The chemical problem at this site is to cover greasy side chains without stranding the charges around them. The target is OsmC, an osmotically inducible protein from Flavobacteriia. Its mostly helical site mixes methionine, leucine and alanine with polar and charged residues, many of them basic.

Target sequence: MDMLNNINMAGLSEYTNEVRENNIEGKASFGVELNWESGTKTVVKTKNMTLGNHKITRNFNFTIDEPTQLLGVNCAPNPSEYLLGGLAGCMAVTFMAGATAMNIEIDQLTLEIDGEYNYKGFLGLDPDANPGFSELKFIYKVKGNGTQEQYNKLIERVSKHSPNFNTMQNEVRMIGELKE

The starting design is a 75-residue minibinder with three helices: NRRRRTIRLLKMGIEMAKELLAKPEDEIDDDELWDLYTQAQGGIRAATDDPEQQRLAAEAAPLMAELMAIDARRN

Here is the predicted structure of the unmutated complex.
Amino acid sequence: MDMLNNINMAGLSEYTNEVRENNIEGKASFGVELNWESGTKTVVKTKNMTLGNHKITRNFNFTIDEPTQLLGVNCAPNPSEYLLGGLAGCMAVTFMAGATAMNIEIDQLTLEIDGEYNYKGFLGLDPDANPGFSELKFIYKVKGNGTQEQYNKLIERVSKHSPNFNTMQNEVRMIGELKE
Amino acid sequence: NRRRRTIRLLKMGIEMAKELLAKPEDEIDDDELWDLYTQAQGGIRAATDDPEQQRLAAEAAPLMAELMAIDARRN
Repeated sequence: MDMLNNINMAGLSEYTNEVRENNIEGKASFGVELNWESGTKTVVKTKNMTLGNHKITRNFNFTIDEPTQLLGVNCAPNPSEYLLGGLAGCMAVTFMAGATAMNIEIDQLTLEIDGEYNYKGFLGLDPDANPGFSELKFIYKVKGNGTQEQYNKLIERVSKHSPNFNTMQNEVRMIGELKE
Repeated sequence: NRRRRTIRLLKMGIEMAKELLAKPEDEIDDDELWDLYTQAQGGIRAATDDPEQQRLAAEAAPLMAELMAIDARRN
């Protein structure tokens, strides 16, 4: 059987029913560990994740840095770029799952996310300045056999269902601790 | 058993589709459509050449098409 958009809808349907019958199957936990290396360069390793009662080995790492203008050596994307990339990736997965569920073949999906902030907040030069993004703008470019109306509904449903979109748009309780 | 699971997915999708089609168009919730699309399409995509699965997929497909047409034309 062909897998539309290379997405296993039968598997997704089975998983959905497992969660419907037992909500704990939908519980996911994951995290990262960052170790500072030198200057603005850090290395991040993924921790293992859990999904329901499954323990899933994650063995990935990536580097974070800054451009030379921000005291880095320009050897990797910066923190804001990874944040926006993770947001876009989550939105794209949600879009493709929805499109496939609607039996729409997608030939191309490009998602651009843009934002700006002023480093005066980070630098402590203005106590009223937001140190982070106050607004993010999204542009979807889609080619496939769907209608524009269907694509608009998909975009709306991405905003409703994407975990990272909703993490970014909603307030998240932040708890910090220094371990001795 | 995979065959039994696929038949269950198909039957569930058919029943969900019939429940939504029984509603006025403006009372069908987007989250219900999201769930239905996943269930029904998952069942249809899982179907093999098994005669019972083929019969159920043939029943599910037009119900899906009708709901998708309603979805597309409503506000």

Its second helix supplies most of the interface, with binder Trp34, Tyr37 and Thr38 against the target and binder Asp30, Asp31 and Asp35 paired with basic residues. All structures and outcomes here come from computer models of the interface, not from measurement. Each step changes the incumbent, the best design so far, and is compared with it.

Step 1, L33R+Q39W+A72G, is predicted to bind far worse, and no reliable pose emerges. In the incumbent, binder Gln39 hydrogen-bonds to target Ser13 and Asn17. Tryptophan may be too bulky there, while the new arginine may be repelled by target Arg157.

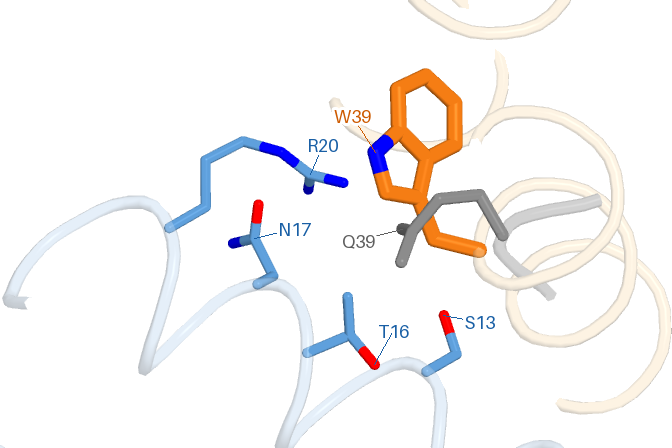
Q39W near target Ser13, Thr16, Asn17 and Arg20, with the old side chain gray, the new one orange and target residues blue. Dashes in these pictures mark polar contacts in a single prediction; the description keeps to bonds found in a majority of the models.

Step 2, G43H+R74W, is expected to reduce affinity sharply. Binder Gly43 has no steady target contact, and Arg74 shares a backbone hydrogen bond with target Lys153. Both replacements add rings, but with the variant's placement uncertain, the cause is unclear.

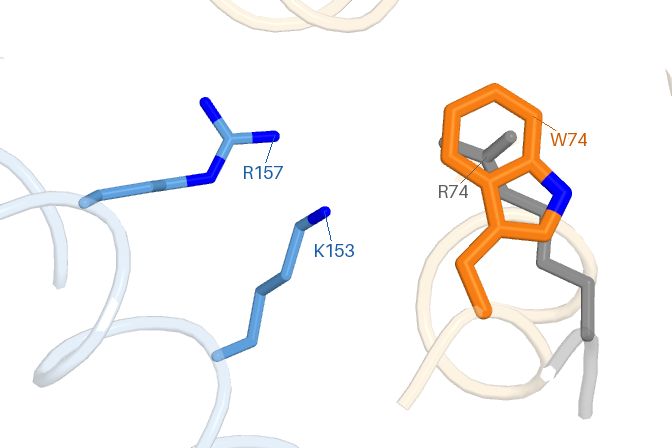
R74W near target Lys153 and Arg157.

In step 3, L9T+T38F+Q39I is predicted to bind better. Binder Thr38 lies against target Met9, Leu12 and Ser13; Phe38 keeps Leu12 and reaches Ala97 and Ala101, a nonpolar patch that plausibly suits a ring. Binder Ile39 trades glutamine's hydrogen bonds for packing against target Thr16 and Arg20. Binder position 9 leaves target Ser13 and, as threonine, hydrogen-bonds to Asn17. All three changes carry forward, their individual contributions unknown.

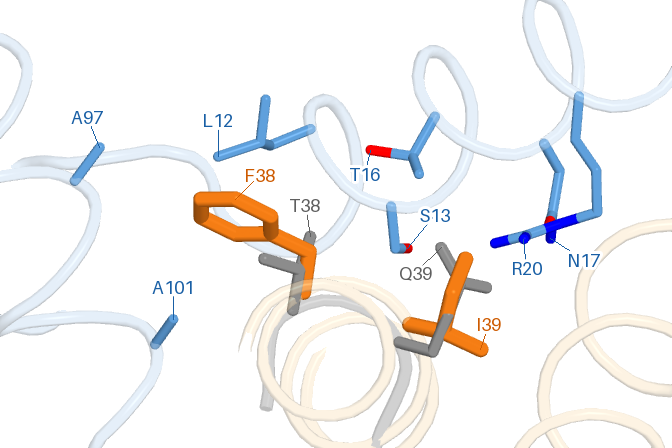
T38F and Q39I among target Leu12, Ser13, Thr16, Asn17, Arg20, Ala97 and Ala101.

Step 4, R45Y+M64H, gives a poorer predicted binder. Binder Arg45 lays its long chain against target Leu4 and Met9 and hydrogen-bonds to Asn103; tyrosine only rests against Asn103. The new histidine merely grazes target Ala101. The incumbent stays.

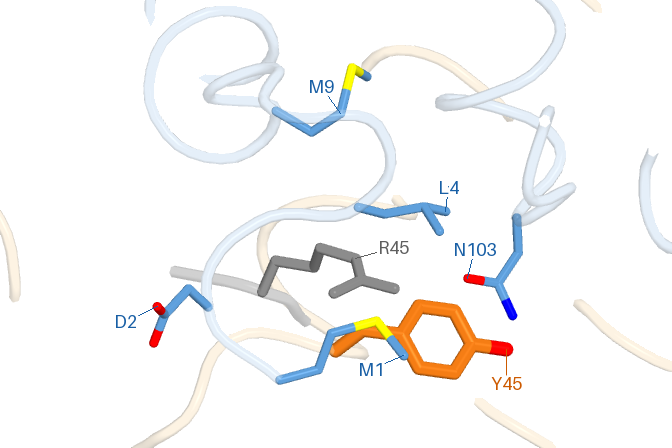
R45Y near target Leu4, Met9 and Asn103.

Step 5, R4E+M64H, is expected to enhance affinity. Binder Met64 has no steady partner, but His64 now hydrogen-bonds to the backbone of target Ala101 and leans on Met102, while binder Gln41 regains its hold on target Asn103. Binder position 4 makes no lasting contact either way, though its charge reversal could matter. Both changes are kept, and the result suggests that tyrosine was the liability in step 4.

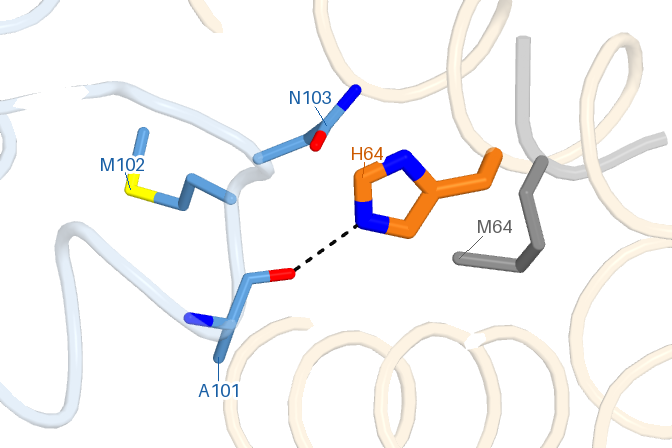
M64H beside target Ala101, Met102 and Asn103.

With L33F+D71N, step 6 is predicted to bind much more weakly, and the model cannot place it with confidence. Binder Leu33 only brushes target Arg157, whereas Asp71 forms a salt bridge with it. Neutral asparagine cannot supply that charge pairing, a likely cost.

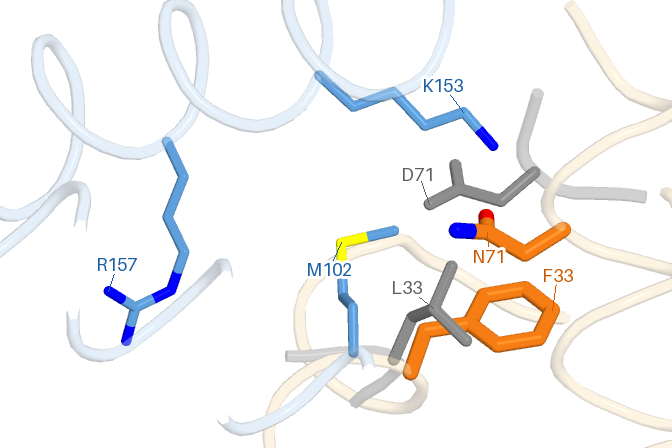
D71N and L33F near target Met102, Lys153 and Arg157.

Step 7, I39L+R73E+N75D, is predicted to impair binding severely. Binder Ile39 sits against target Thr16 and Arg20, while leucine, branched one carbon farther out, only skims that helix. Shape may therefore matter as well as greasiness. The two new acids gain no salt bridge, and binder Glu73 loses even the arginine's faint contact with target Glu149.

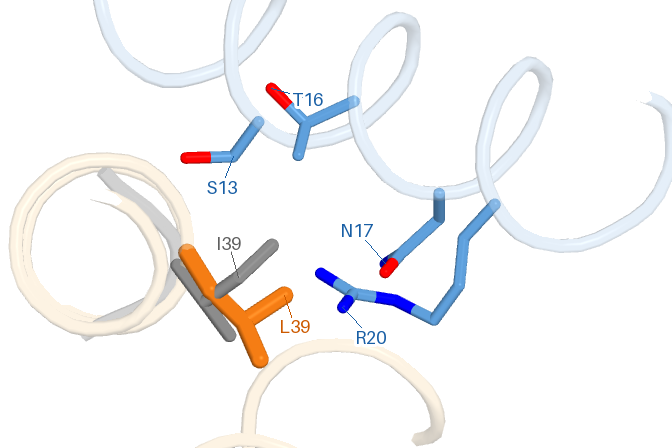
I39L near target Ser13, Thr16, Asn17 and Arg20.

Step 8, T9I+Y37R+M68L, yields a far poorer predicted binder with no trustworthy pose. Isoleucine cannot make binder Thr9's hydrogen bond to target Asn17. Binder Tyr37 covers target Ala101 and Met102, and binder Met68 touches target Met102 and Ile104. Putting arginine on this nonpolar surface is a plausible, unproven cause.

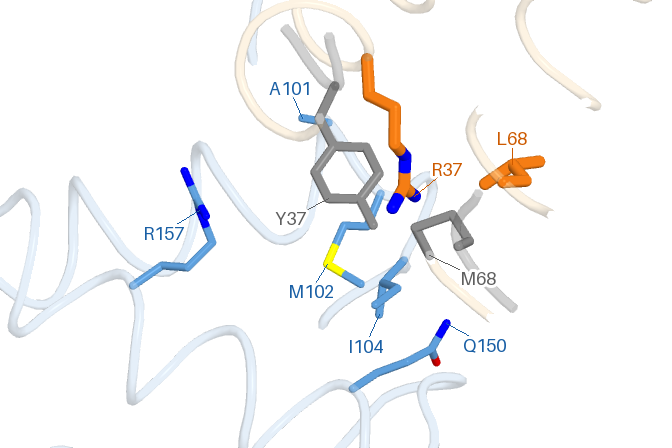
Y37R and M68L near target Ala101, Met102, Ile104 and Arg157.

In step 9, L33M+R45M+H64F is predicted to bind far worse. Binder Met45 preserves arginine's packing against target Leu4 and Met9 but loses the hydrogen bond to Asn103. Binder Phe64 likewise gives up histidine's bond to the target Ala101 backbone, and Met33 finds no steady partner. Nonpolar bulk seems a poor substitute for these polar links.

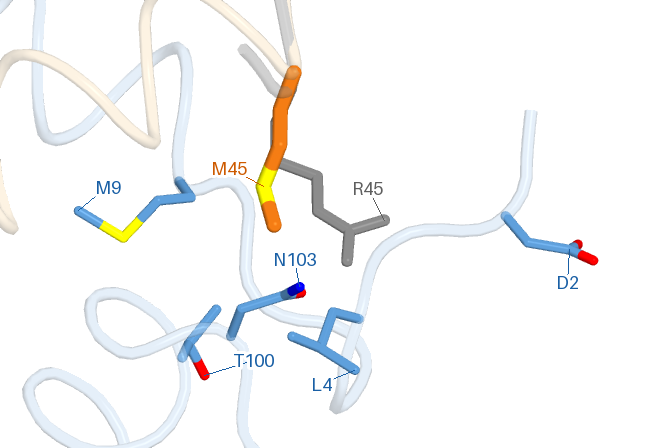
R45M near target Leu4, Met9 and Asn103.

Step 10, M12E+Q41F, is expected to reduce affinity greatly. Binder Gln41 fits against target Ala101 and hydrogen-bonds to Asn103; phenylalanine has no amide to offer and hardly reaches Ala101. Binder Glu12 loses methionine's packing against target Asn17. Binder His64 also loses its contacts, so the disturbance extends beyond the changed positions.

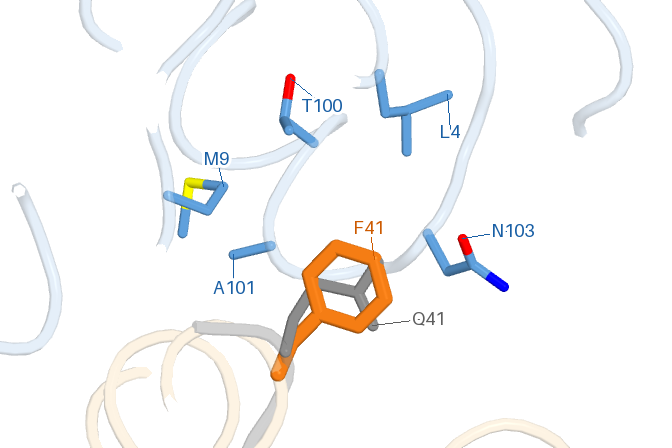
Q41F near target Thr100, Ala101 and Asn103.

Step 11, F38M+M68L, is predicted to bind more weakly. Binder Met38 makes only glancing contact with target Leu12, Ala97 and Ala101, suggesting that a slim, flexible chain fills this patch less well than a ring. Binder Leu68 keeps target Met102 but loses Ile104.

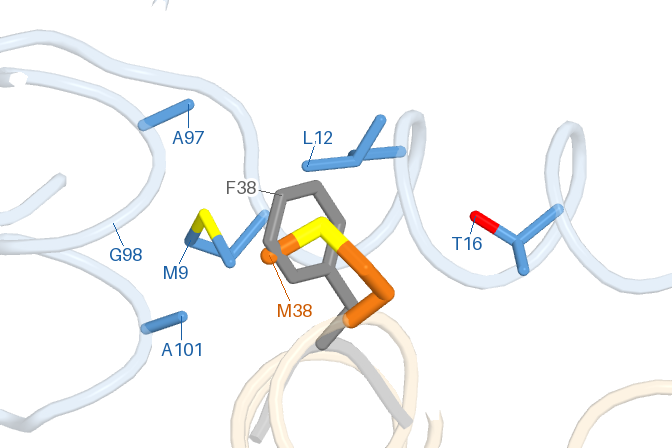
F38M near target Leu12, Thr16, Ala97 and Ala101.

For step 12, D35Y+F38K+R74H, predicted binding is far worse and the pose is unresolved. Tyrosine removes the acid that pairs binder Asp35 with target Arg20, and lysine brings a charge to binder Phe38's nonpolar seat. Either could be costly, and the effect of replacing binder Arg74 cannot be separated out.

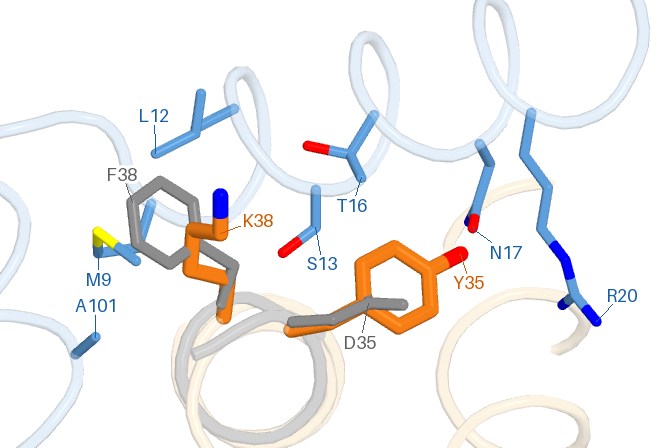
F38K and D35Y near target Leu12, Thr16, Arg20 and Ala101.

Step 13, R5V+M68L, is predicted to bind more tightly. Binder Val5 still lies against target Glu14 but gives up arginine's salt bridge, and Leu68 again keeps target Met102 without Ile104. These losses do not explain the gain. A small resettling might: binder Gln41 now reaches target Met9, and binder Arg45 hydrogen-bonds to the target Asp2 backbone. Both changes carry forward, which points to the partners of M68L as the trouble in steps 8 and 11.

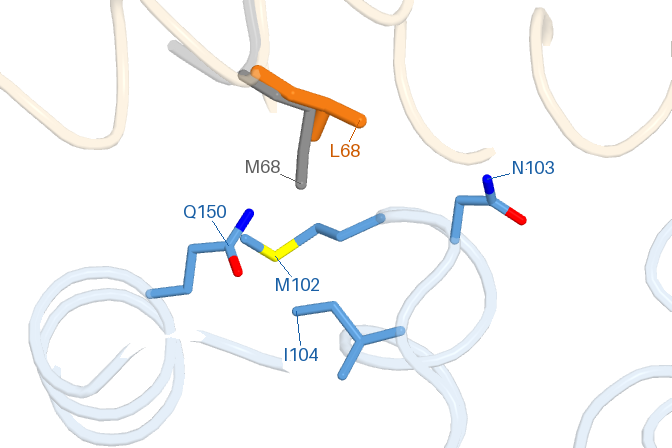
M68L near target Met102, Ile104 and Gln150.

Step 14, R45Y+R74K, is predicted to impair binding heavily. Binder Tyr45 again only rests on target Asn103, forfeiting arginine's hydrogen bonds and its contacts with Leu4 and Met9. Binder Lys74 preserves the backbone bond to target Lys153, so position 45 is the likelier cause.

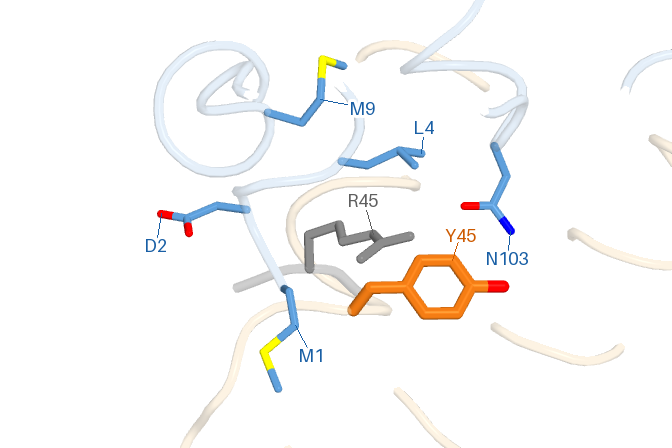
R45Y beside target Asp2, Leu4, Met9 and Asn103.

Step 15, G13A+R45Y+R74K, is a much poorer predicted binder than the incumbent. Binder Ala13, like the glycine, has no steady target contact, and Lys74 loses the backbone bond. This time binder Tyr45 does hydrogen-bond to target Asn103, but it still misses Asp2, Leu4 and Met9. Arginine's reach across the site appears to matter too.

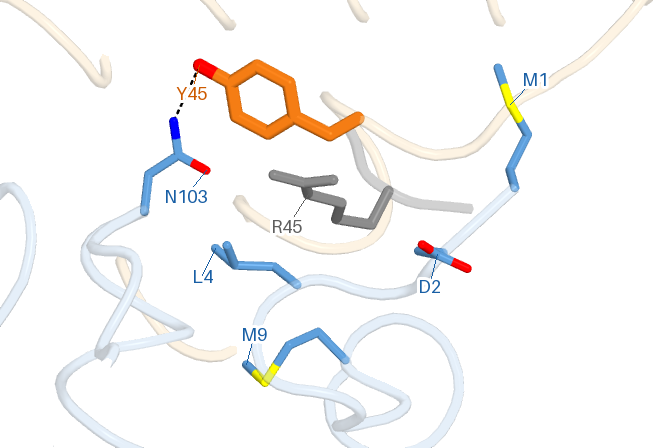
R45Y with target Asp2, Leu4, Met9 and Asn103.

Step 16, D31N+F38Y+D71Y, is expected to reduce affinity markedly, with no dependable pose. It removes the acids behind binder Asp31's salt bridge to target Lys160 and binder Asp71's to target Lys153 and Arg157. It also adds a hydroxyl to the ring at binder position 38, where a polar group may lack a partner.

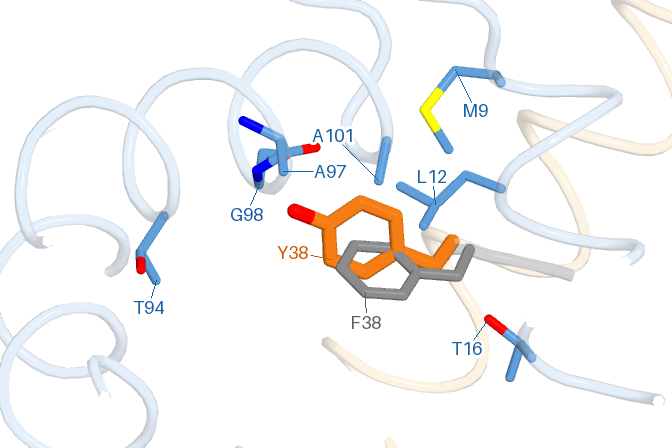
F38Y, laid onto the incumbent's pose, near target Leu12, Thr94, Ala97 and Ala101.

In step 17, M12V+F38I+L68F is predicted to bind far more weakly. Binder Ile38 touches target Met9, Leu12 and Ser13, as the original threonine did, and seems too short to reach Ala97 and Ala101. Binder Val12 loosens from target Asn17, and Phe68 loses leucine's contact with target Met102.

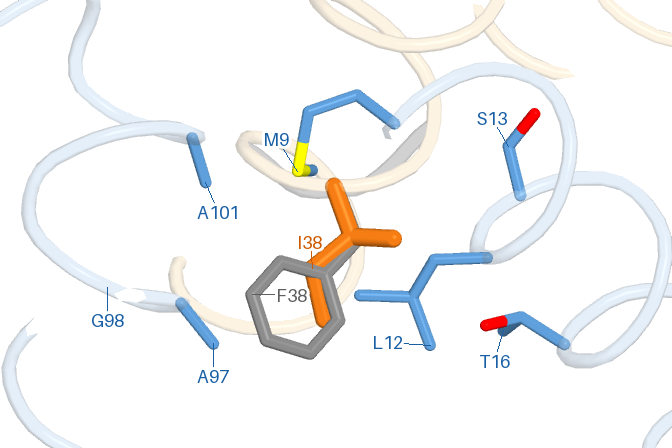
F38I near target Met9, Leu12, Ser13, Ala97 and Ala101.

The best design is the incumbent from step 13, R4E+R5V+L9T+T38F+Q39I+M64H+M68L relative to the start. It is predicted to bind far better than the starting design, with a confidently modelled interface.

Final sequence: NRREVTIRTLKMGIEMAKELLAKPEDEIDDDELWDLYFIAQGGIRAATDDPEQQRLAAEAAPLHAELLAIDARRN

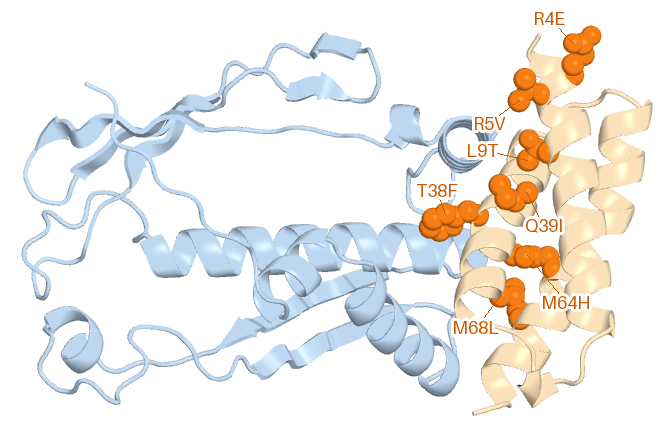
The final complex, with the target pale blue, the binder pale orange and side chains that differ from the start as orange spheres.

The predictions favor an aromatic core on the binder's second helix: Trp34 against target Thr94, Gly98, Arg157 and His161, Tyr37 over target Ala101 and Met102, and Phe38 spanning target Leu12, Ala97 and Ala101. Trp34 is never varied, so its case rests on contacts alone. On the flanks, they favor branched binder Ile39 against the target's Ser13 and Thr16, and Leu68 on target Met102.

Around this core, the models prefer side chains that both pack and hydrogen-bond: binder Gln41 and Arg45 at target Asn103, and binder His64 at the target Ala101 backbone. The basic rim is matched by acids, with binder Asp30, Asp31, Asp35 and Asp71 facing target Arg157, Lys160, Arg20 and Lys153.

The predictions disfavor neutralizing those acids, putting charge into the core, shrinking binder Phe38, and replacing binder Gln41, Arg45 or His64 with nonpolar or bulkier aromatic groups. Because every step combines changes, each of these preferences remains an inference.